# Side-chain replacements in a minibinder against a bacterial phage-related protein

Target, a bacterial phage-related protein (possibly one domain of it): MPFVLDVSKIANIQGMNWTVSYFNERVREEITKWPVGIYADFLRLIFLMEEHGADLRLPHSRAMGDGLFELRCKGEEGIGRVFYCTLVGRQIVILHSFIKKTQETPDRELKTARKRLKEVKHG

Starting binder, 94 residues: SPDELLEMLPEDVKAQLREISENFEREFEASYKRFKKTEKKLRKKGKNFAAMSKEEQEALLAEVAASIAKFESEFQAAFEKSQAEKRAVLLAAQ

The site centred on the target helix running from Val36 to His52, where hydrophobic Ala40, Leu43 and Phe47 lay among charged residues such as Arg44 and Glu51. Binder helices 2 and 3 covered this stretch, while helix 1 reached target loop residues Met16 and Arg90.

All structures and outcomes here were computed, and none came from an assay. Each round made one replacement in the parent, meaning the best design up to that point.

## Round 1: leucine in place of Ile68

Engineered into the parent, leucine in place of Ile68 roughly preserved predicted binding. On binder helix 3, isoleucine had rested against target Val36, Tyr39 and Ala40. Leucine lost Ala40 but kept the others, apparently enough for an equally large hydrophobic residue. The parent kept Ile68.

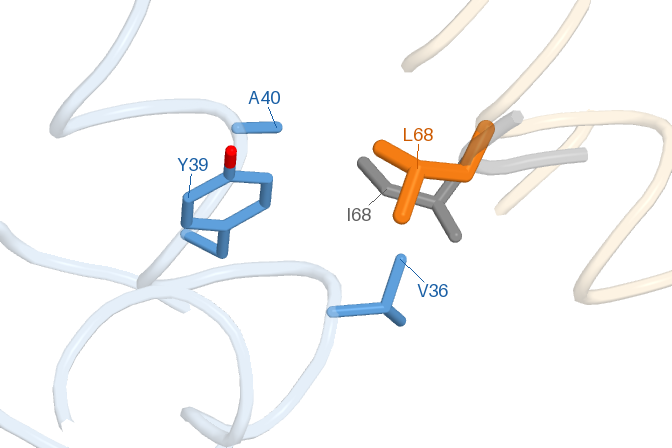
Leucine in place of Ile68, with the old side chain gray, the new one orange, and target Val36, Tyr39 and Ala40 blue. Only one of the repeated predictions is pictured each time, with dashes for its possible hydrogen bonds; the text counts only contacts that most of the models share.

## Round 2: aspartate in place of Arg87

With aspartate in place of Arg87, the computed verdict was severe impairment. This helix 3 arginine had no steady target contact, yet the variant could not be placed reliably. The contacts did not explain this, although the charge reversal may have disturbed the binder's own fold or electrostatics. Arg87 stayed.

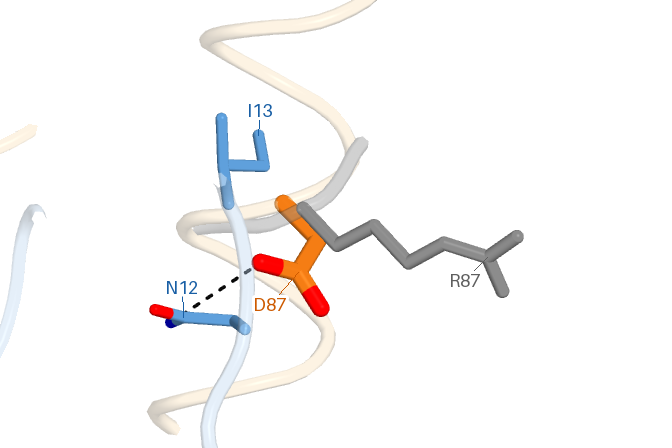
Aspartate in place of Arg87, with target Asn12 and Ile13.

## Round 3: histidine in place of Tyr32

Predicted affinity with histidine in place of Tyr32 was compromised. The tyrosine, on binder helix 2, had lain against target Ala40 and Arg44, whereas the variant had no dependable binding mode. A smaller ring able to take a positive charge may have suited that arginine poorly. The replacement was dropped.

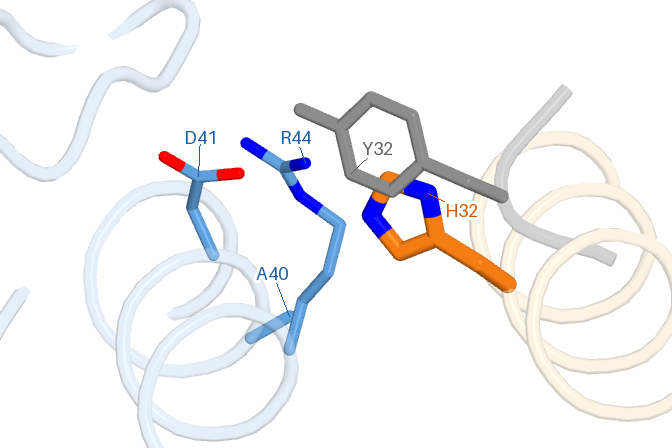
Histidine in place of Tyr32, with target Ala40, Asp41 and Arg44.

## Round 4: leucine in place of Phe35

Leucine in place of Phe35 was predicted to disfavor complex formation. The helix 2 phenylalanine had covered target Val36 and Ala40, and without it the binder's placement became uncertain. Reaching those small side chains may have required the longer ring. Phe35 was retained.

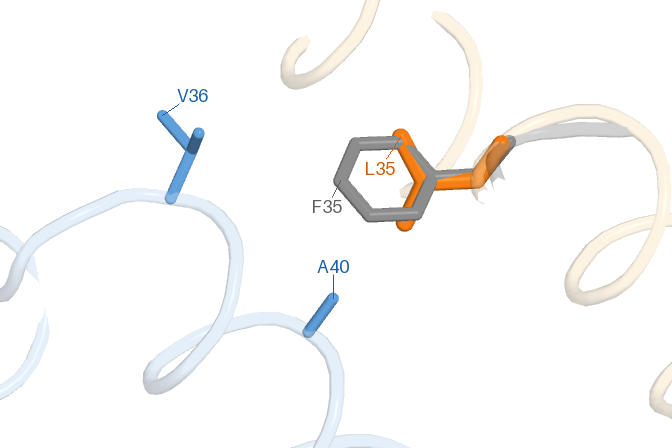
Leucine in place of Phe35, overlaid on the parent's pose, with target Val36 and Ala40.

## Round 5: leucine in place of Phe71

With leucine in place of Phe71, modelled affinity moved sharply upward. The helix 3 phenylalanine had touched target Ala40 and Leu43, while leucine touched only Ala40. Elsewhere, binder Leu9, Phe28 and Ile68 gained target Leu5, Leu48 and Leu43, respectively, and binder Phe24 and Glu25 lost target Phe47.

The ring may have been too bulky here, with the smaller hydrophobic side chain letting its neighbors settle against the target. This variant became the parent.

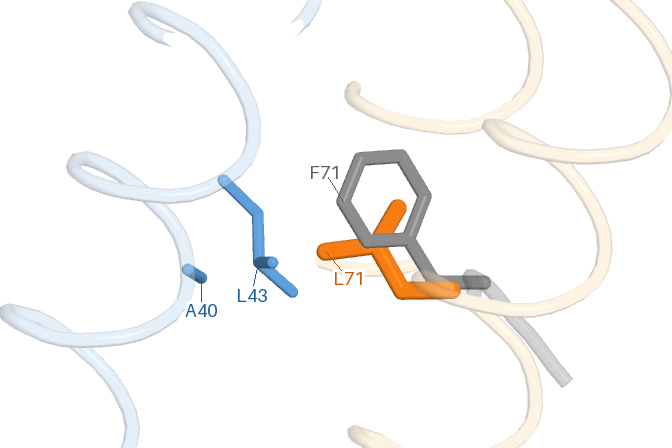
Leucine in place of Phe71, with target Ala40 and Leu43.

## Round 6: arginine in place of Gln83

Arginine in place of Gln83 left predicted affinity about as it was. The helix 3 glutamine had hydrogen-bonded to target Glu51, while arginine only grazed target Gln14 and Asn17. Binder Leu9 also lost target Leu5, suggesting that neither lost contact was essential. Gln83 stayed.

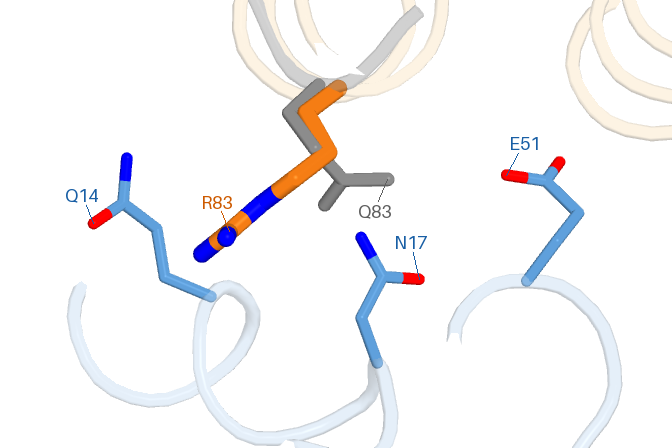
Arginine in place of Gln83, with target Gln14, Asn17 and Glu51.

## Round 7: isoleucine in place of Glu72

Built into the parent, isoleucine in place of Glu72 loosened predicted binding. Both residues met target Leu43 from helix 3, but isoleucine could not supply glutamate's hydrogen bond to target Tyr39. The binder shifted: its Tyr32 gained a hydrogen bond to target Asp41, while its Leu9, Ile68 and Phe79 lost target Leu5, Leu43 and Glu51, respectively. The cost may have come from the missing bond, the shift or both. Glu72 was kept.

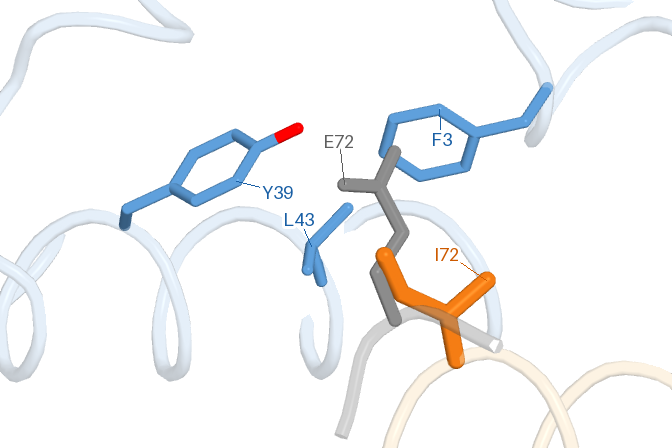
Isoleucine in place of Glu72, with target Phe3, Tyr39 and Leu43.

## Round 8: arginine in place of Gln76

For arginine in place of Gln76, the computed verdict was essentially no change. Either helix 3 side chain leaned on target Phe47, plausibly through its methylene groups, although binder Leu9 lost target Leu5. The parent stood.

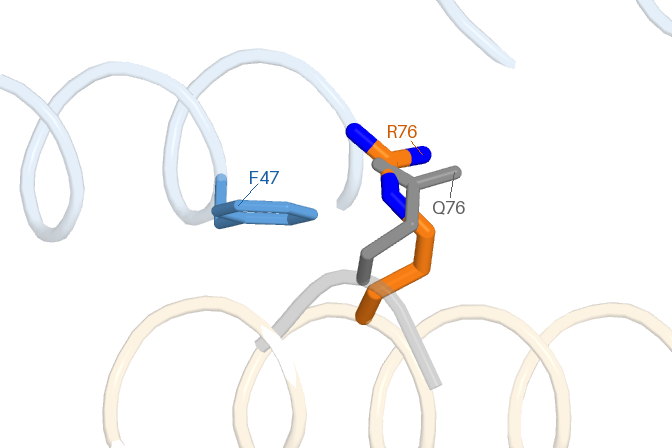
Arginine in place of Gln76, with target Phe47.

## Round 9: arginine in place of Tyr32

Predicted affinity with arginine in place of Tyr32 was heavily compromised. Tyrosine's packing against target Ala40 and Arg44 gave way to an uncertain pose. Repulsion from Arg44 was a plausible cause, consistent with the milder loss for mostly neutral histidine in the earlier parent. Tyr32 stayed.

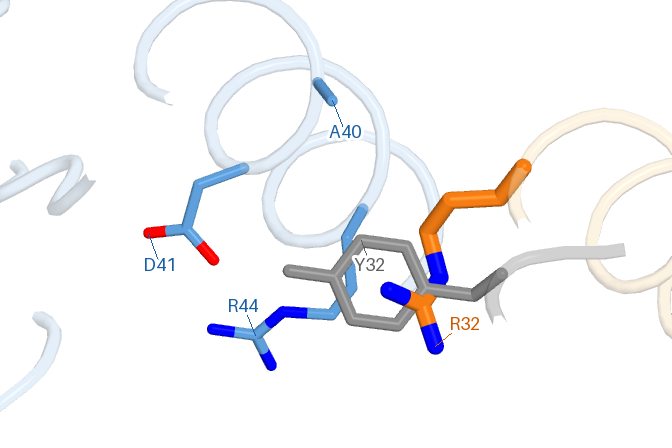
Arginine in place of Tyr32, with target Ala40, Asp41 and Arg44.

## Round 10: leucine in place of Phe79

With leucine in place of Phe79, modelled affinity rose. From helix 3, leucine met the same target residues as the ring had: Phe47, Glu50 and Glu51. Binder Gln83 lost its hydrogen bond to target Glu51. The contacts alone did not explain the gain, though leucine may have fitted more easily. This variant, carrying Leu71 and Leu79, became the parent.

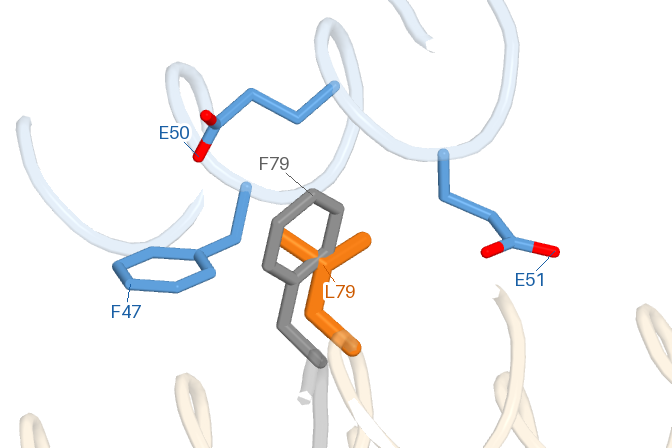
Leucine in place of Phe79, with target Phe47, Glu50 and Glu51.

## Round 11: methionine in place of Glu39

Methionine in place of Glu39 left expected affinity much the same. The helix 2 glutamate had sat near the like charge of target Glu77, whereas methionine just brushed target Val36. Binder Arg43 lost its packing against Glu77, perhaps offsetting any relief from repulsion. The replacement was not kept.

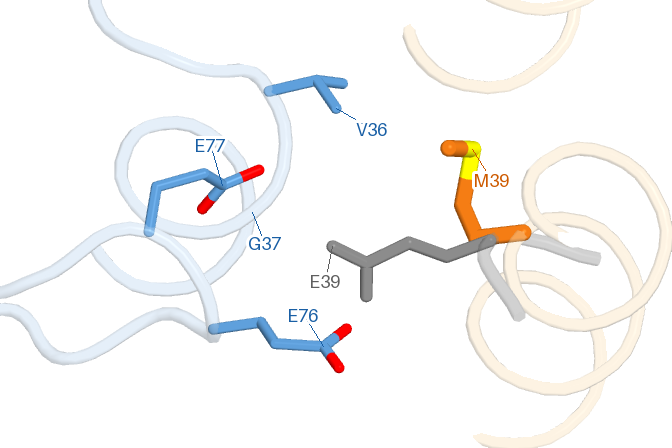
Methionine in place of Glu39, with target Val36, Gly37, Glu76 and Glu77.

## Round 12: aspartate in place of Tyr32

Aspartate in place of Tyr32 was predicted to leave complex formation largely unaffected. Aspartate gave up target Ala40 and scarcely reached target Arg44. Binder Phe35 and Arg43 lost packing against target Val36 and Glu77, respectively, and binder Lys36 came near the like charge of Arg44.

Attraction between aspartate and Arg44 may have compensated. Together with the histidine and arginine results, this suggested that charge mattered here, although the parents differed. Tyr32 remained.

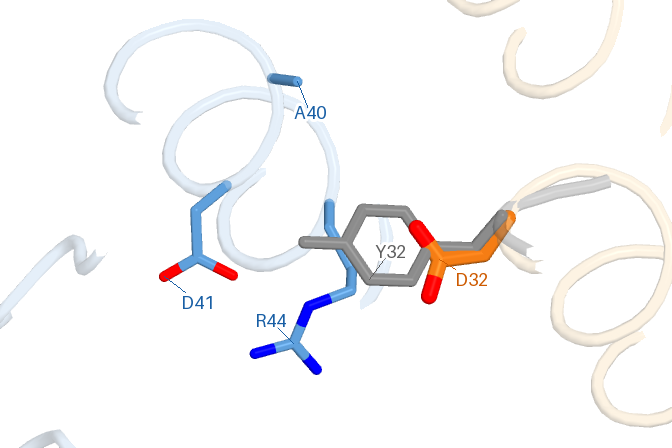
Aspartate in place of Tyr32, with target Ala40, Asp41 and Arg44.

## Round 13: glutamine in place of Phe28

Introduced into helix 2, glutamine in place of Phe28 preserved modelled binding. The ring had contacted target Arg44, Phe47 and Leu48. Glutamine lost Phe47, kept the others and hydrogen-bonded to the Arg44 backbone. Binder Phe24 picked up target Phe47 and Leu48, and binder Leu5 reached target Ile10, which may have helped balance the exchange. The parent kept Phe28.

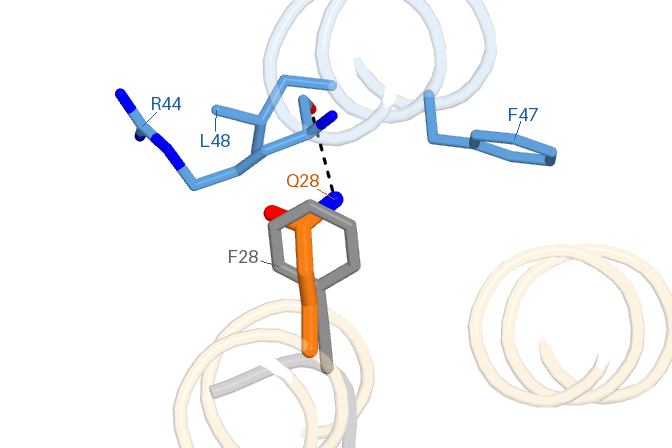
Glutamine in place of Phe28, with target Arg44, Phe47 and Leu48.

## Round 14: asparagine in place of Gln76

With asparagine in place of Gln76, the predicted verdict was no real change. The shorter amide still reached target Phe47, and binder Leu5 gained target Ile10. As with arginine, side-chain length seemed to matter little here. Gln76 stayed.

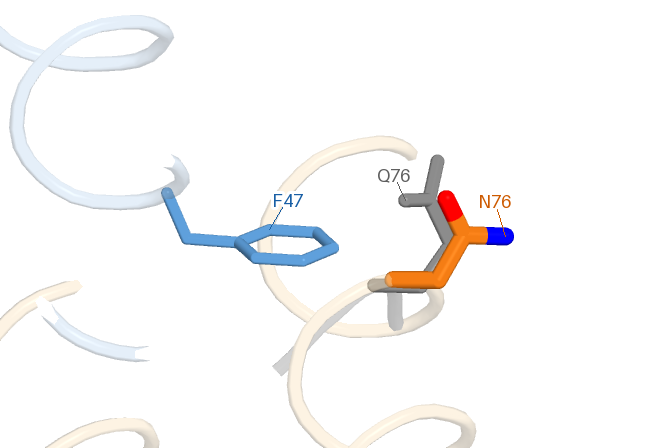
Asparagine in place of Gln76, with target Phe47.

## Round 15: tryptophan in place of Pro2

Computed affinity with tryptophan in place of Pro2 was practically unaltered. Proline, at the start of helix 1, had touched target Met16, and tryptophan added target Ile13, Gly15 and Arg90. Binder Leu6 lost Met16, however, so the ring may simply have redistributed the packing. Pro2 was retained.

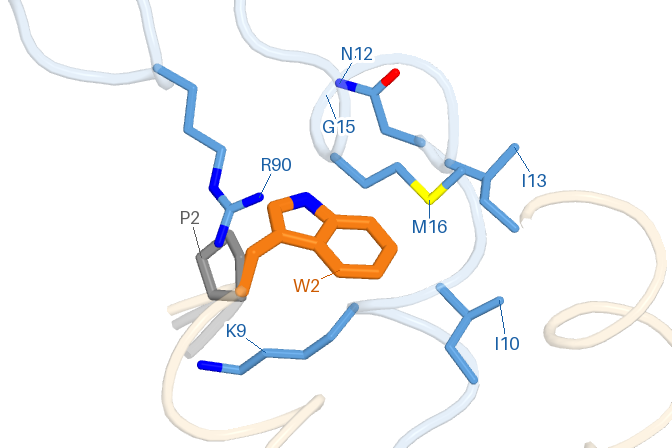
Tryptophan in place of Pro2, with target residues including Ile13, Gly15, Met16 and Arg90.

## Round 16: arginine in place of Lys86

With arginine in place of Lys86, predicted affinity hardly moved. Both formed a salt bridge from helix 3 to target Glu51, suggesting that either positive group served. The parent kept Lys86.

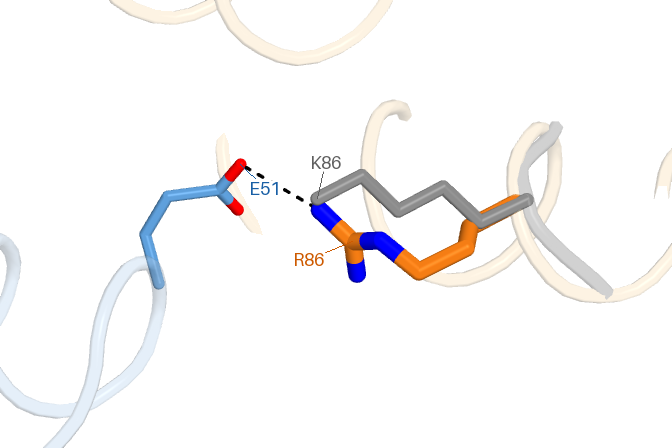
Arginine in place of Lys86, with target Glu51.

## The final design and what the target wanted

The best design carried leucine in place of both Phe71 and Phe79. It ranked far above the start in predicted binding, with a confidently modelled interface.

Final sequence: SPDELLEMLPEDVKAQLREISENFEREFEASYKRFKKTEKKLRKKGKNFAAMSKEEQEALLAEVAASIAKLESEFQAALEKSQAEKRAVLLAAQ

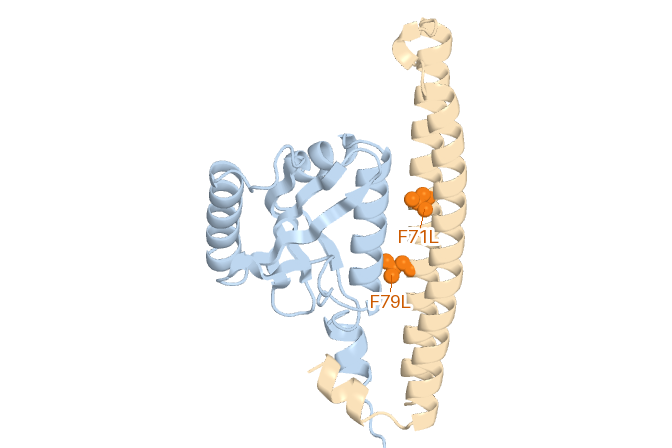
The final complex, with the target pale blue, the binder pale orange, and binder Leu71 and Leu79 as orange spheres.

The predictions favored a largely hydrophobic face along the target helix, formed by binder positions 28, 32, 35, 68, 71, 75 and 79. Size preferences were local: leucine beat phenylalanine at 71 and 79, phenylalanine beat leucine at 35, and leucine matched isoleucine at 68.

Around that face, binder Ser21, Ser82 and Lys86 made polar contacts with target Glu51, while binder Asp3 and Arg43 paired with target Arg90 and Glu77. Of these binder positions, only 86 was varied, and it accepted either lysine or arginine. The replacements tried at binder positions 2, 28, 39, 76 and 83 were tolerated without gain.

The predictions also favored tyrosine or aspartate at binder position 32, glutamate at 72 (although its bond to target Tyr39 was absent from the final model) and arginine at 87. They argued against histidine and especially arginine at 32, isoleucine at 72, and aspartate at 87, even though that last position had shown no steady contact with the target.